Researcher: The target is the probable Brix domain-containing ribosomal biogenesis protein from Methanobrevibacter: MLISTSRKPSQKTRKFCKNLAHATGSISVNRGKMNMRELLIKALEVEEYNLAIVNEIKGNPSRISFYSNKGKLLLTLIIGASEEKEKMNIAPSQLKIVSEVKELNILSEILDMDLVDNAESNYILISEDEDSLANINFINKFGDMNNFKINVKKILEVSND

The starting minibinder is: HLTIAEMVEQAKKQYREDVAEEREQYREEMKKAGGEGKKEAREAARIFLGMIRNDHEGTMQDLEHQDEAENN

Predicted structure:
């Protein structure tokens, strides 16, 4: 997956995108002056098939929109800001997804990761949250939860076609 | 720091620039294209204008919700 941002992103949003890229084995690129056409062409040039755009409000990452390699909107998440980066200790090519939130199971297809019933280590945990829709946590190769976390406040429905 | 109203105007300006840039690219491609190339140019323009619109609509929704939160 190629990850970029809205124009003129804050440092906090840049760090969020770098953390997401490291955790998922994706590529993060600076938006610069690129438009949507240039971003999608960039994704194809680096052989990534999906594009994620992170938007912010007042310097805080607040929305992720996932597009296919044909520019189709696949998923939109309204999110809370993540924590500081730490060493990931994740093998992204071997990541699996354990999900308690069916509406987020599409992330298995978007990230090209197997959805499994359980795992001991090196997986993404999508869990229900009392105060929001879900939390997305990253469990490292040692079975420890990484501080990088995505709080999902809302999933925006995607129209069929 | 920009106000919400200033952010809205910045977003509208960026949207107009993005649309204008994409339409110019479309016109250039249509001038150079033969048969099947014209079809490809139209399809590309439709795709990228769609992505630009979705990003703009999302930005406007987010600014509207932020404005409501600050006024309540």
């Amino acid at each position: 997956m190629l990850i970029s941002t809205s124009r003129k992103p804050s440092q906090k949003t840049r760090k969020f995108c770098k953390n997401l890229a490291h955790a998922t084995g994706s590529i993060s690129v600076n938006r610069g002056k690129m438009n949507m056409r240039e971003l999608l062409i960039k994704a194809l040039e680096v052989e990534e098939y999906n594009l994620a755009i992170v938007n912010e409000i007042k310097g805080n990452p607040s929305r992720i929109s996932f597009y296919s390699n044909k520019g189709k909107l696949l998923l939109t998440l309204i999110i809370g800001a993540s924590e500081e980066k730490e060493k990931m200790n994740i093998a992204p090519s071997q990541l699996k997804i354990v999900s308690e939130v069916k509406e987020l199971n599409i992330l298995s297809e978007i990230l090209d990761m197997d959805l499994v019933d359980n795992a001991e280590s090196n997986y993404i945990l999508i869990s229900e949250d009392e105060d929001s829709l879900a939390n997305i946590n990253f469990i490292n190769k040692f079975g420890d939860m990484n501080n990088f976390k995505i709080n999902v406040k809302k999933i925006l429905e995607v129209s069929n076609d | 720091h920009l106000t919400i109203a200033e952010m809205v105007e910045q977003a509208k300006k960026q949207y107009r620039e993005d649309v204008a840039e994409e339409r110019e690219q479309y016109r250039e491609e249509m001038k150079k294209a033969g048969g099947e190339g014209k079809k490809e140019a139209r399809e590309a323009a439709r795709i990228f204008l769609g992505m630009i619109r979705n990003d703009h609509e999302g930005t406007m929704q987010d600014l509207e919700h932020q404005d409501e939160a600050e006024n309540n």

Modeller: The structures and binding effects here, however plausible, are computed rather than measured.

Researcher: Can I make D55K in the binder without worrying about losing binding?

Modeller: No, predicted binding drops sharply. Asp55, on the binder's second helix, rests against target Met36 and hydrogen-bonds to target Asn55. With lysine, no reliable bound arrangement emerges. A long, positive side chain may be unwelcome near the target's arginines.

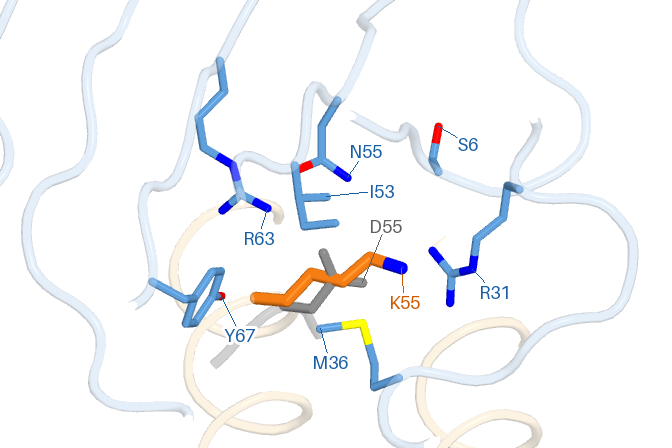
D55K, with the old side chain gray, the new one orange, and target residues including Arg31, Met36, Asn55 and Arg63 blue. Each close-up shows one of several predicted models, with close polar atoms joined by dashes; the text follows the consensus of the predictions, so the two can differ.

Researcher: Sort D55E into a bin: stronger binder, weaker binder, or no change.

Modeller: Weaker binder, by prediction. Glutamate keeps the contact with target Met36 and gains a salt bridge to target Arg31, but loses the hydrogen bond to target Asn55. The charge is unchanged, so aspartate's shorter reach probably matters.

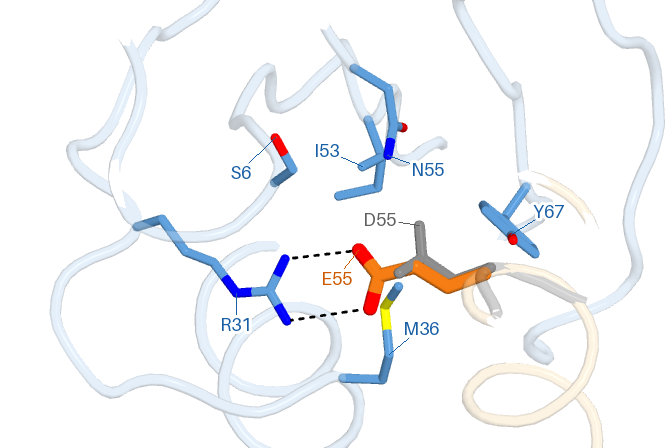
D55E beside target Arg31, Met36 and Asn55.

Researcher: Give a verdict on F48N: tighter, looser, or the same?

Modeller: Much looser, as modelled. Binder Phe48, on the second helix, lies against target Met36, Arg37 and Leu40, whereas asparagine only grazes Arg37 and Leu40. This largely oily patch seems to need a broad nonpolar partner.

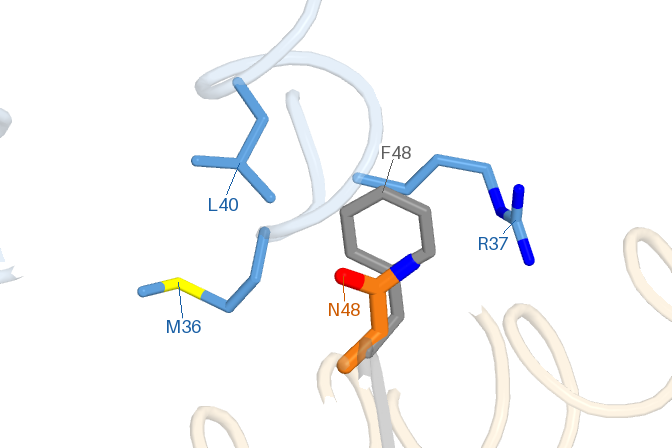
F48N beside target Met36, Arg37 and Leu40.

Researcher: What verdict would you give D62L?

Modeller: Favourable; predicted binding goes up, and this variant replaces the start as the running best. Asp62, on the binder's second helix, touches target Ile57 and forms a salt bridge with target Arg63. Leucine gives up that bridge and nestles among the target's Ile57, Ser62, Arg63 and Ile78. Covering the isoleucines is probably worth more than the charge pair.

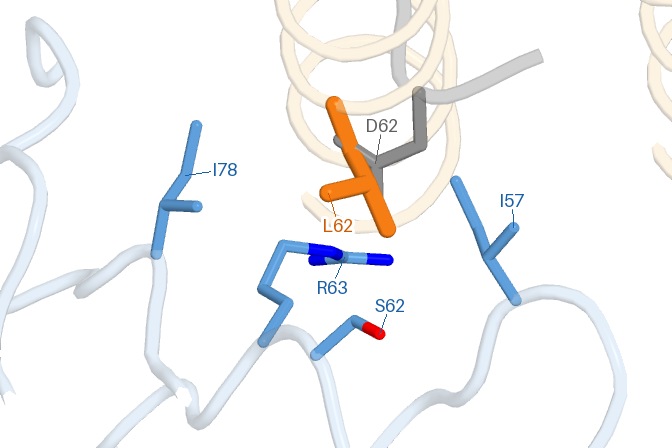
D62L among target Ile57, Ser62, Arg63 and Ile78.

Researcher: Does the Q14Y variant bind more tightly than the running best?

Modeller: No, it is predicted to bind far less tightly. Gln14, on the binder's first helix, only brushes target Arg7. Tyrosine lies against target Arg7 and Lys8 and hydrogen-bonds to the lysine, but binder Asp55 and Thr59 lose hydrogen bonds to target Arg63. Accommodating the ring may shift the binder.

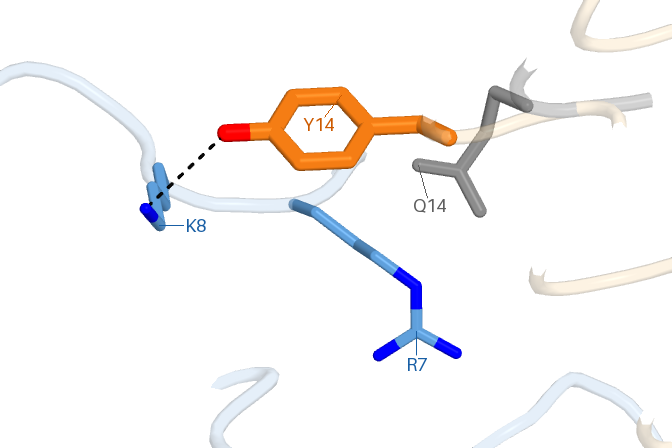
Q14Y beside target Arg7 and Lys8.

Researcher: Can I order L2Y without risking binding?

Modeller: Yes, binding is expected to hold about steady. This position sits in a loop at the binder's N-terminus, where either side chain hardly reaches target Lys58, which may be why it matters little. The running best keeps leucine.

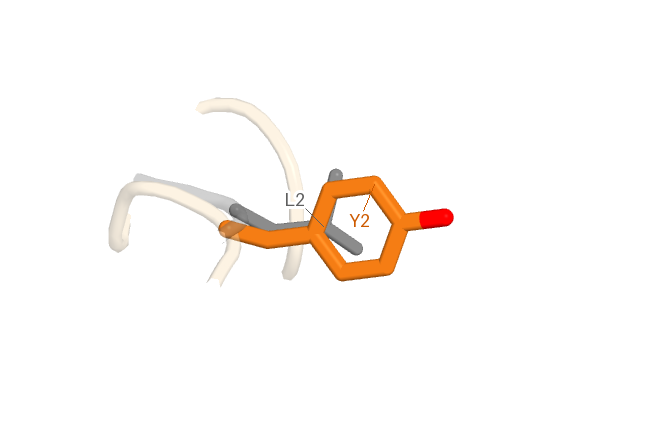
L2Y, with no target residue close enough to be drawn.

Researcher: Where does A45Q+N54V go: stronger, weaker, or no change?

Modeller: Stronger in the predictions, and both second-helix substitutions carry forward. Neither alanine nor glutamine at binder position 45 makes a lasting target contact. Val54 keeps the asparagine's contacts with target Tyr67 and Leu73 and adds target Val158, plausibly good company for a nonpolar side chain. Elsewhere, binder Arg53 gains a hydrogen bond to the backbone of target Ser159. The substitutions arrive together, so neither can take the credit alone.

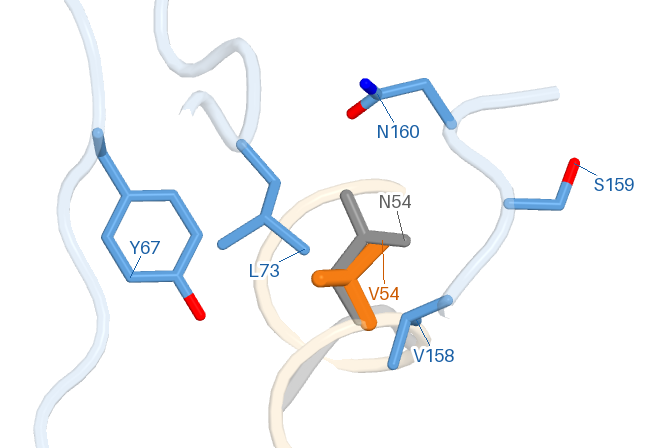
N54V beside target Tyr67, Leu73 and Val158.

Researcher: Is G58A tighter, looser, or the same?

Modeller: About the same, as computed. Gly58, on the binder's second helix, skims target Arg63, Leu156 and Val158. Alanine settles against Arg63, while binder Asp55 loses its backbone hydrogen bond to that arginine. A methyl group apparently fits without net benefit, and glycine stays.

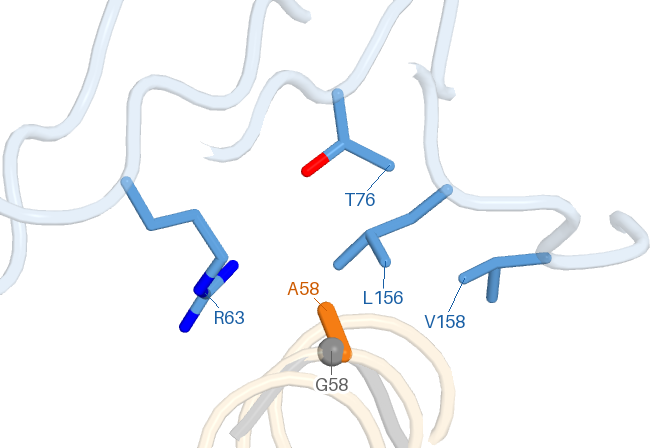
G58A near target Arg63, Leu156 and Val158.

Researcher: What is your verdict on E22M+V54T?

Modeller: Unfavourable; modelled binding goes down. On the binder's first helix, Met22 still touches target Arg37 but cannot form glutamate's salt bridge. Binder Thr54 keeps target Leu73 and Val158, loses Tyr67, and hydrogen-bonds to the backbone of target Ser159. Binder Arg53 meanwhile lets go of the target backbone at Ser159 and Asn160. Either substitution, or both, could be responsible.

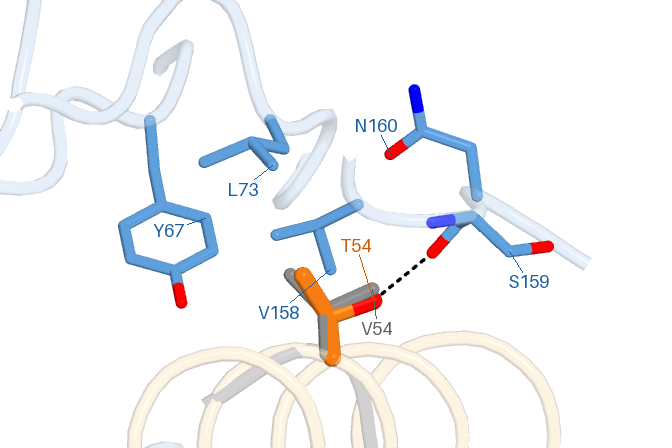
V54T beside target Tyr67, Leu73, Val158 and Ser159.

Researcher: Does Q14Y tighten binding when made on the current running best?

Modeller: No, predicted binding is less tight. Tyrosine again makes fuller contact with target Arg7 than glutamine does, but binder Glu21 loses its salt bridge to that arginine, and binder Gln25 its hydrogen bond to target Asn35. The losses differ from last time, though both cases suggest that the ring disturbs other contacts.

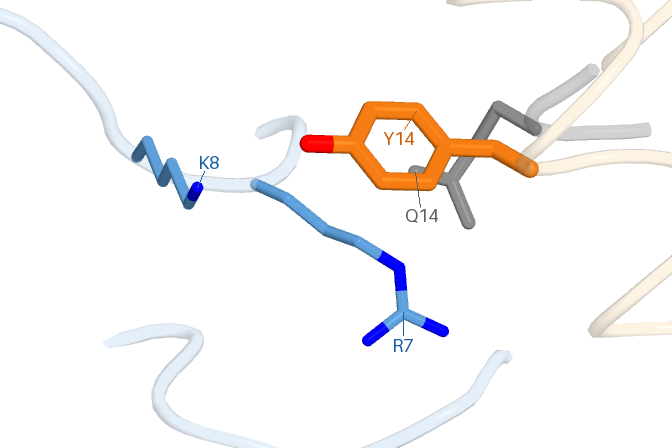
Q14Y near target Arg7 and Lys8.

Researcher: Can I make Y26E without losing binding?

Modeller: Yes, predicted binding stays roughly level. At this position on the binder's first helix, tyrosine and glutamate both sit at the fringe of target Arg37. The new negative charge forms no salt bridge, and tyrosine is retained.

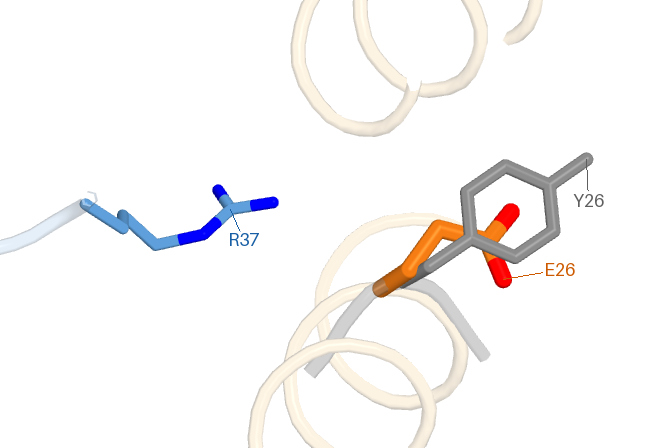
Y26E near target Arg37.

Researcher: Which bin suits Q61E: stronger, weaker, or no change?

Modeller: Weaker, as modelled. Gln61, on the binder's second helix, leans on target Leu156 and hydrogen-bonds to the backbone of target Glu157. Glutamate keeps the leucine contact but loses the bond, probably because it lacks the amide's hydrogen donor.

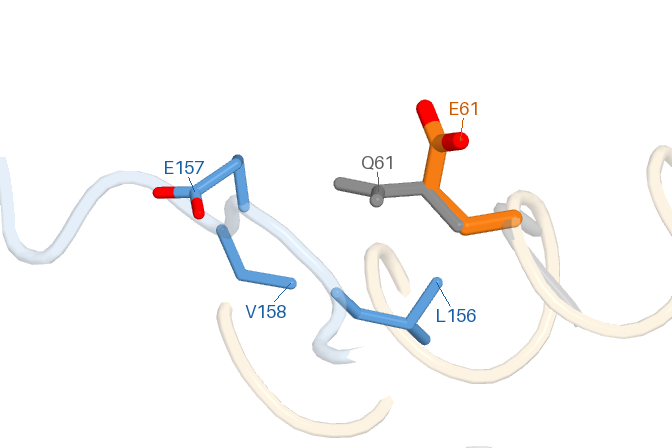
Q61E beside target Leu156, Glu157 and Val158.

Researcher: Give a verdict on Y26F+V54N: tighter, looser, or the same?

Modeller: Predicted to be about the same, and neither substitution is kept. Binder Phe26, like tyrosine, scarcely meets target Arg37. Binder Asn54 retains target Tyr67 and Leu73 but loses Val158. Binder Arg53 and Gln61 lose their hydrogen bonds to the target backbone, perhaps offset by a new one from the backbone of binder Gly58 to target Arg63. This cautions against treating valine as essential.

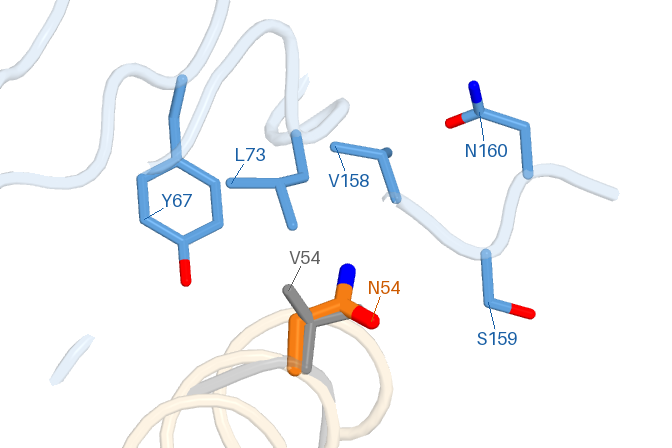
V54N beside target Tyr67, Leu73 and Val158.

Researcher: How would you judge Q14D?

Modeller: Neutral; computed binding is about flat, and glutamine stays. Its faint contact with target Arg7 disappears with aspartate, despite the complementary charge. Binder position 14 seems to contribute little, tolerating a small side chain better than a bulky ring.

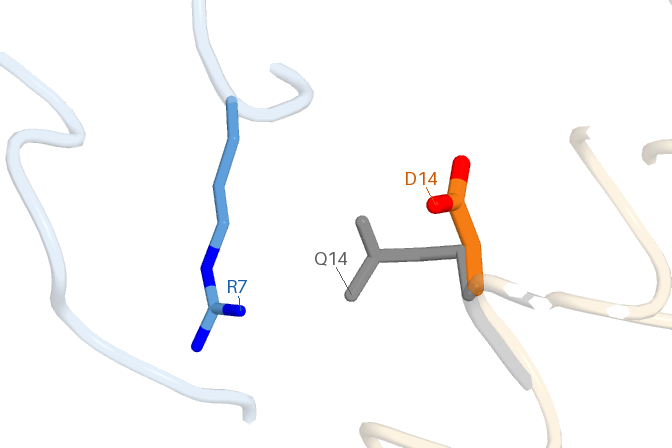
Q14D near target Arg7.

Researcher: Does the M7R variant bind more tightly than the running best?

Modeller: No, far less tightly in the predictions. Met7, on the binder's first helix, rests against target Lys58, which arginine hardly touches. Farther away, binder Arg53 loses its bonds to target Ser159 and Asn160, and binder Val54 parts from target Val158. Repulsion from the lysine could unsettle the binder, but the local contacts alone don't explain so large a drop.

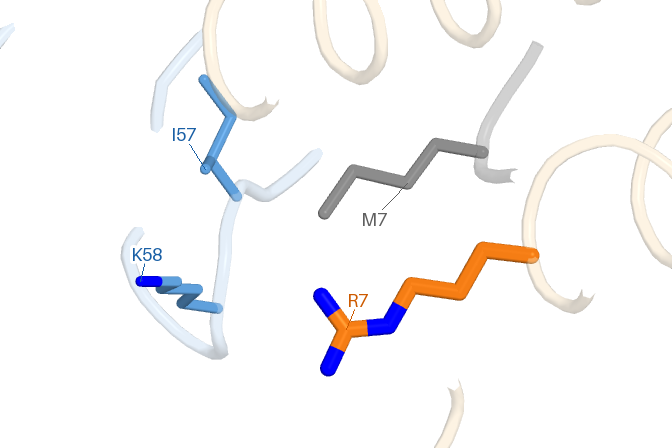
M7R near target Ile57 and Lys58.

Researcher: Can I order G58Q without worrying about binding?

Modeller: No, binding is expected to drop. Where glycine makes only glancing contact, glutamine hydrogen-bonds to target Arg63, Ser65 and Thr76 and touches target Leu156. However, binder Arg53 loses its bonds to the target backbone, and binder Val54 leaves target Tyr67. Since alanine is tolerated, the likely problem is limited room.

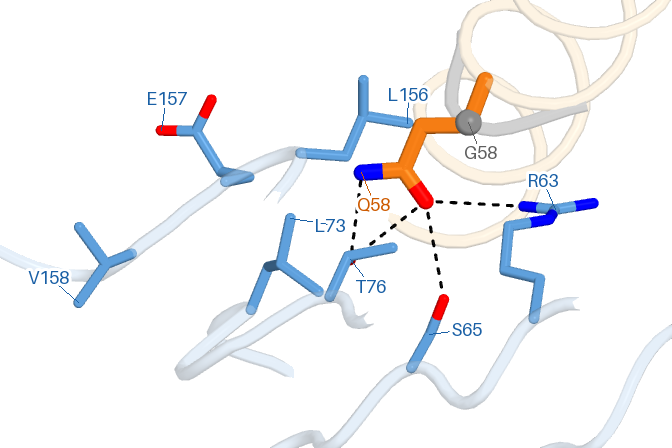
G58Q among target Arg63, Ser65, Thr76 and Leu156.

Researcher: Sort T59Q: stronger, weaker, or no change?

Modeller: A stronger binder by prediction, and it becomes the running best. Thr59, on the binder's second helix, hydrogen-bonds to target Arg63. Glutamine preserves that link and adds one to the backbone of target Glu56, while binder Leu63 comes against target Ile57. The longer side chain appears to reach a new partner without giving up the old one.

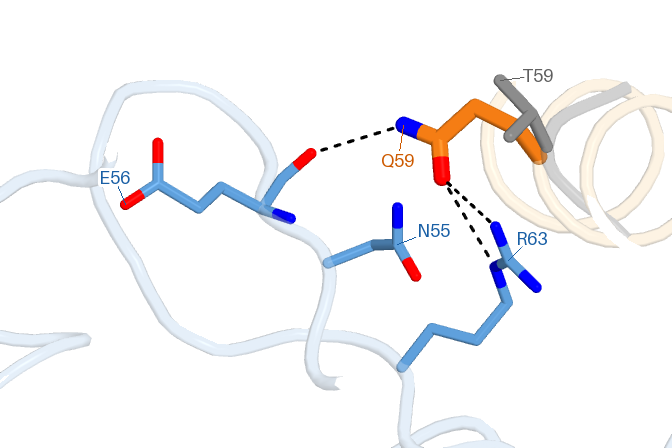
T59Q beside target Asn55, Glu56 and Arg63.

Researcher: Which design is best overall?

Modeller: The one carrying A45Q+N54V+T59Q+D62L, with a confidently modelled interface and far better predicted binding than the start: HLTIAEMVEQAKKQYREDVAEEREQYREEMKKAGGEGKKEAREAQRIFLGMIRVDHEGQMQLLEHQDEAENN

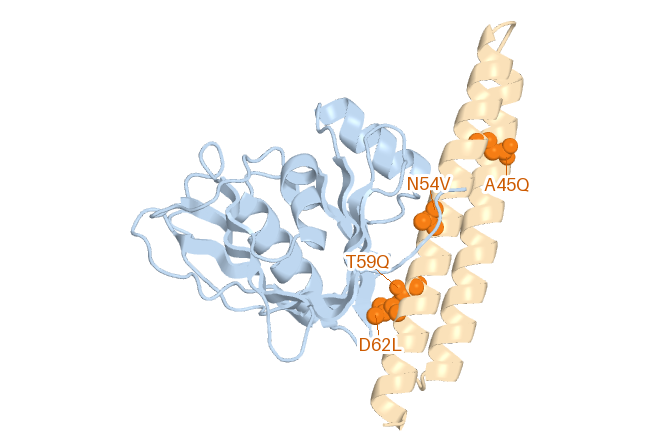
The whole final complex, with the target pale blue, the binder pale orange, and side chains that differ from the start as orange spheres.

Researcher: What does this target want from a binder?

Modeller: The predictions favor an interface carried mainly by the binder's second helix. Its nonpolar anchors are Phe48, against target Arg37 and Leu40, and Leu62, against target Ile57 and Ile78. Binder Val54 fits beside target Leu73 and Val158, though its own benefit is unproven.

The favored polar residues have the right reach and bonding groups: short, acidic Asp55 near target Met36 and Arg63, and glutamines at binder positions 59 and 61 for the target backbone at Glu56 and Glu157. Binder position 58 does best small. On the first helix, Met7 meets target Lys58, while Asp18, Glu21 and Glu22 supply negative charge for target Arg7 and Arg37.

The predictions argue against tyrosine at binder position 14, positive charge at 7 or 55, glutamate at 55 or 61, a small polar residue at 48, and a long side chain at 58. They also suggest weighing any new contact against what it displaces elsewhere.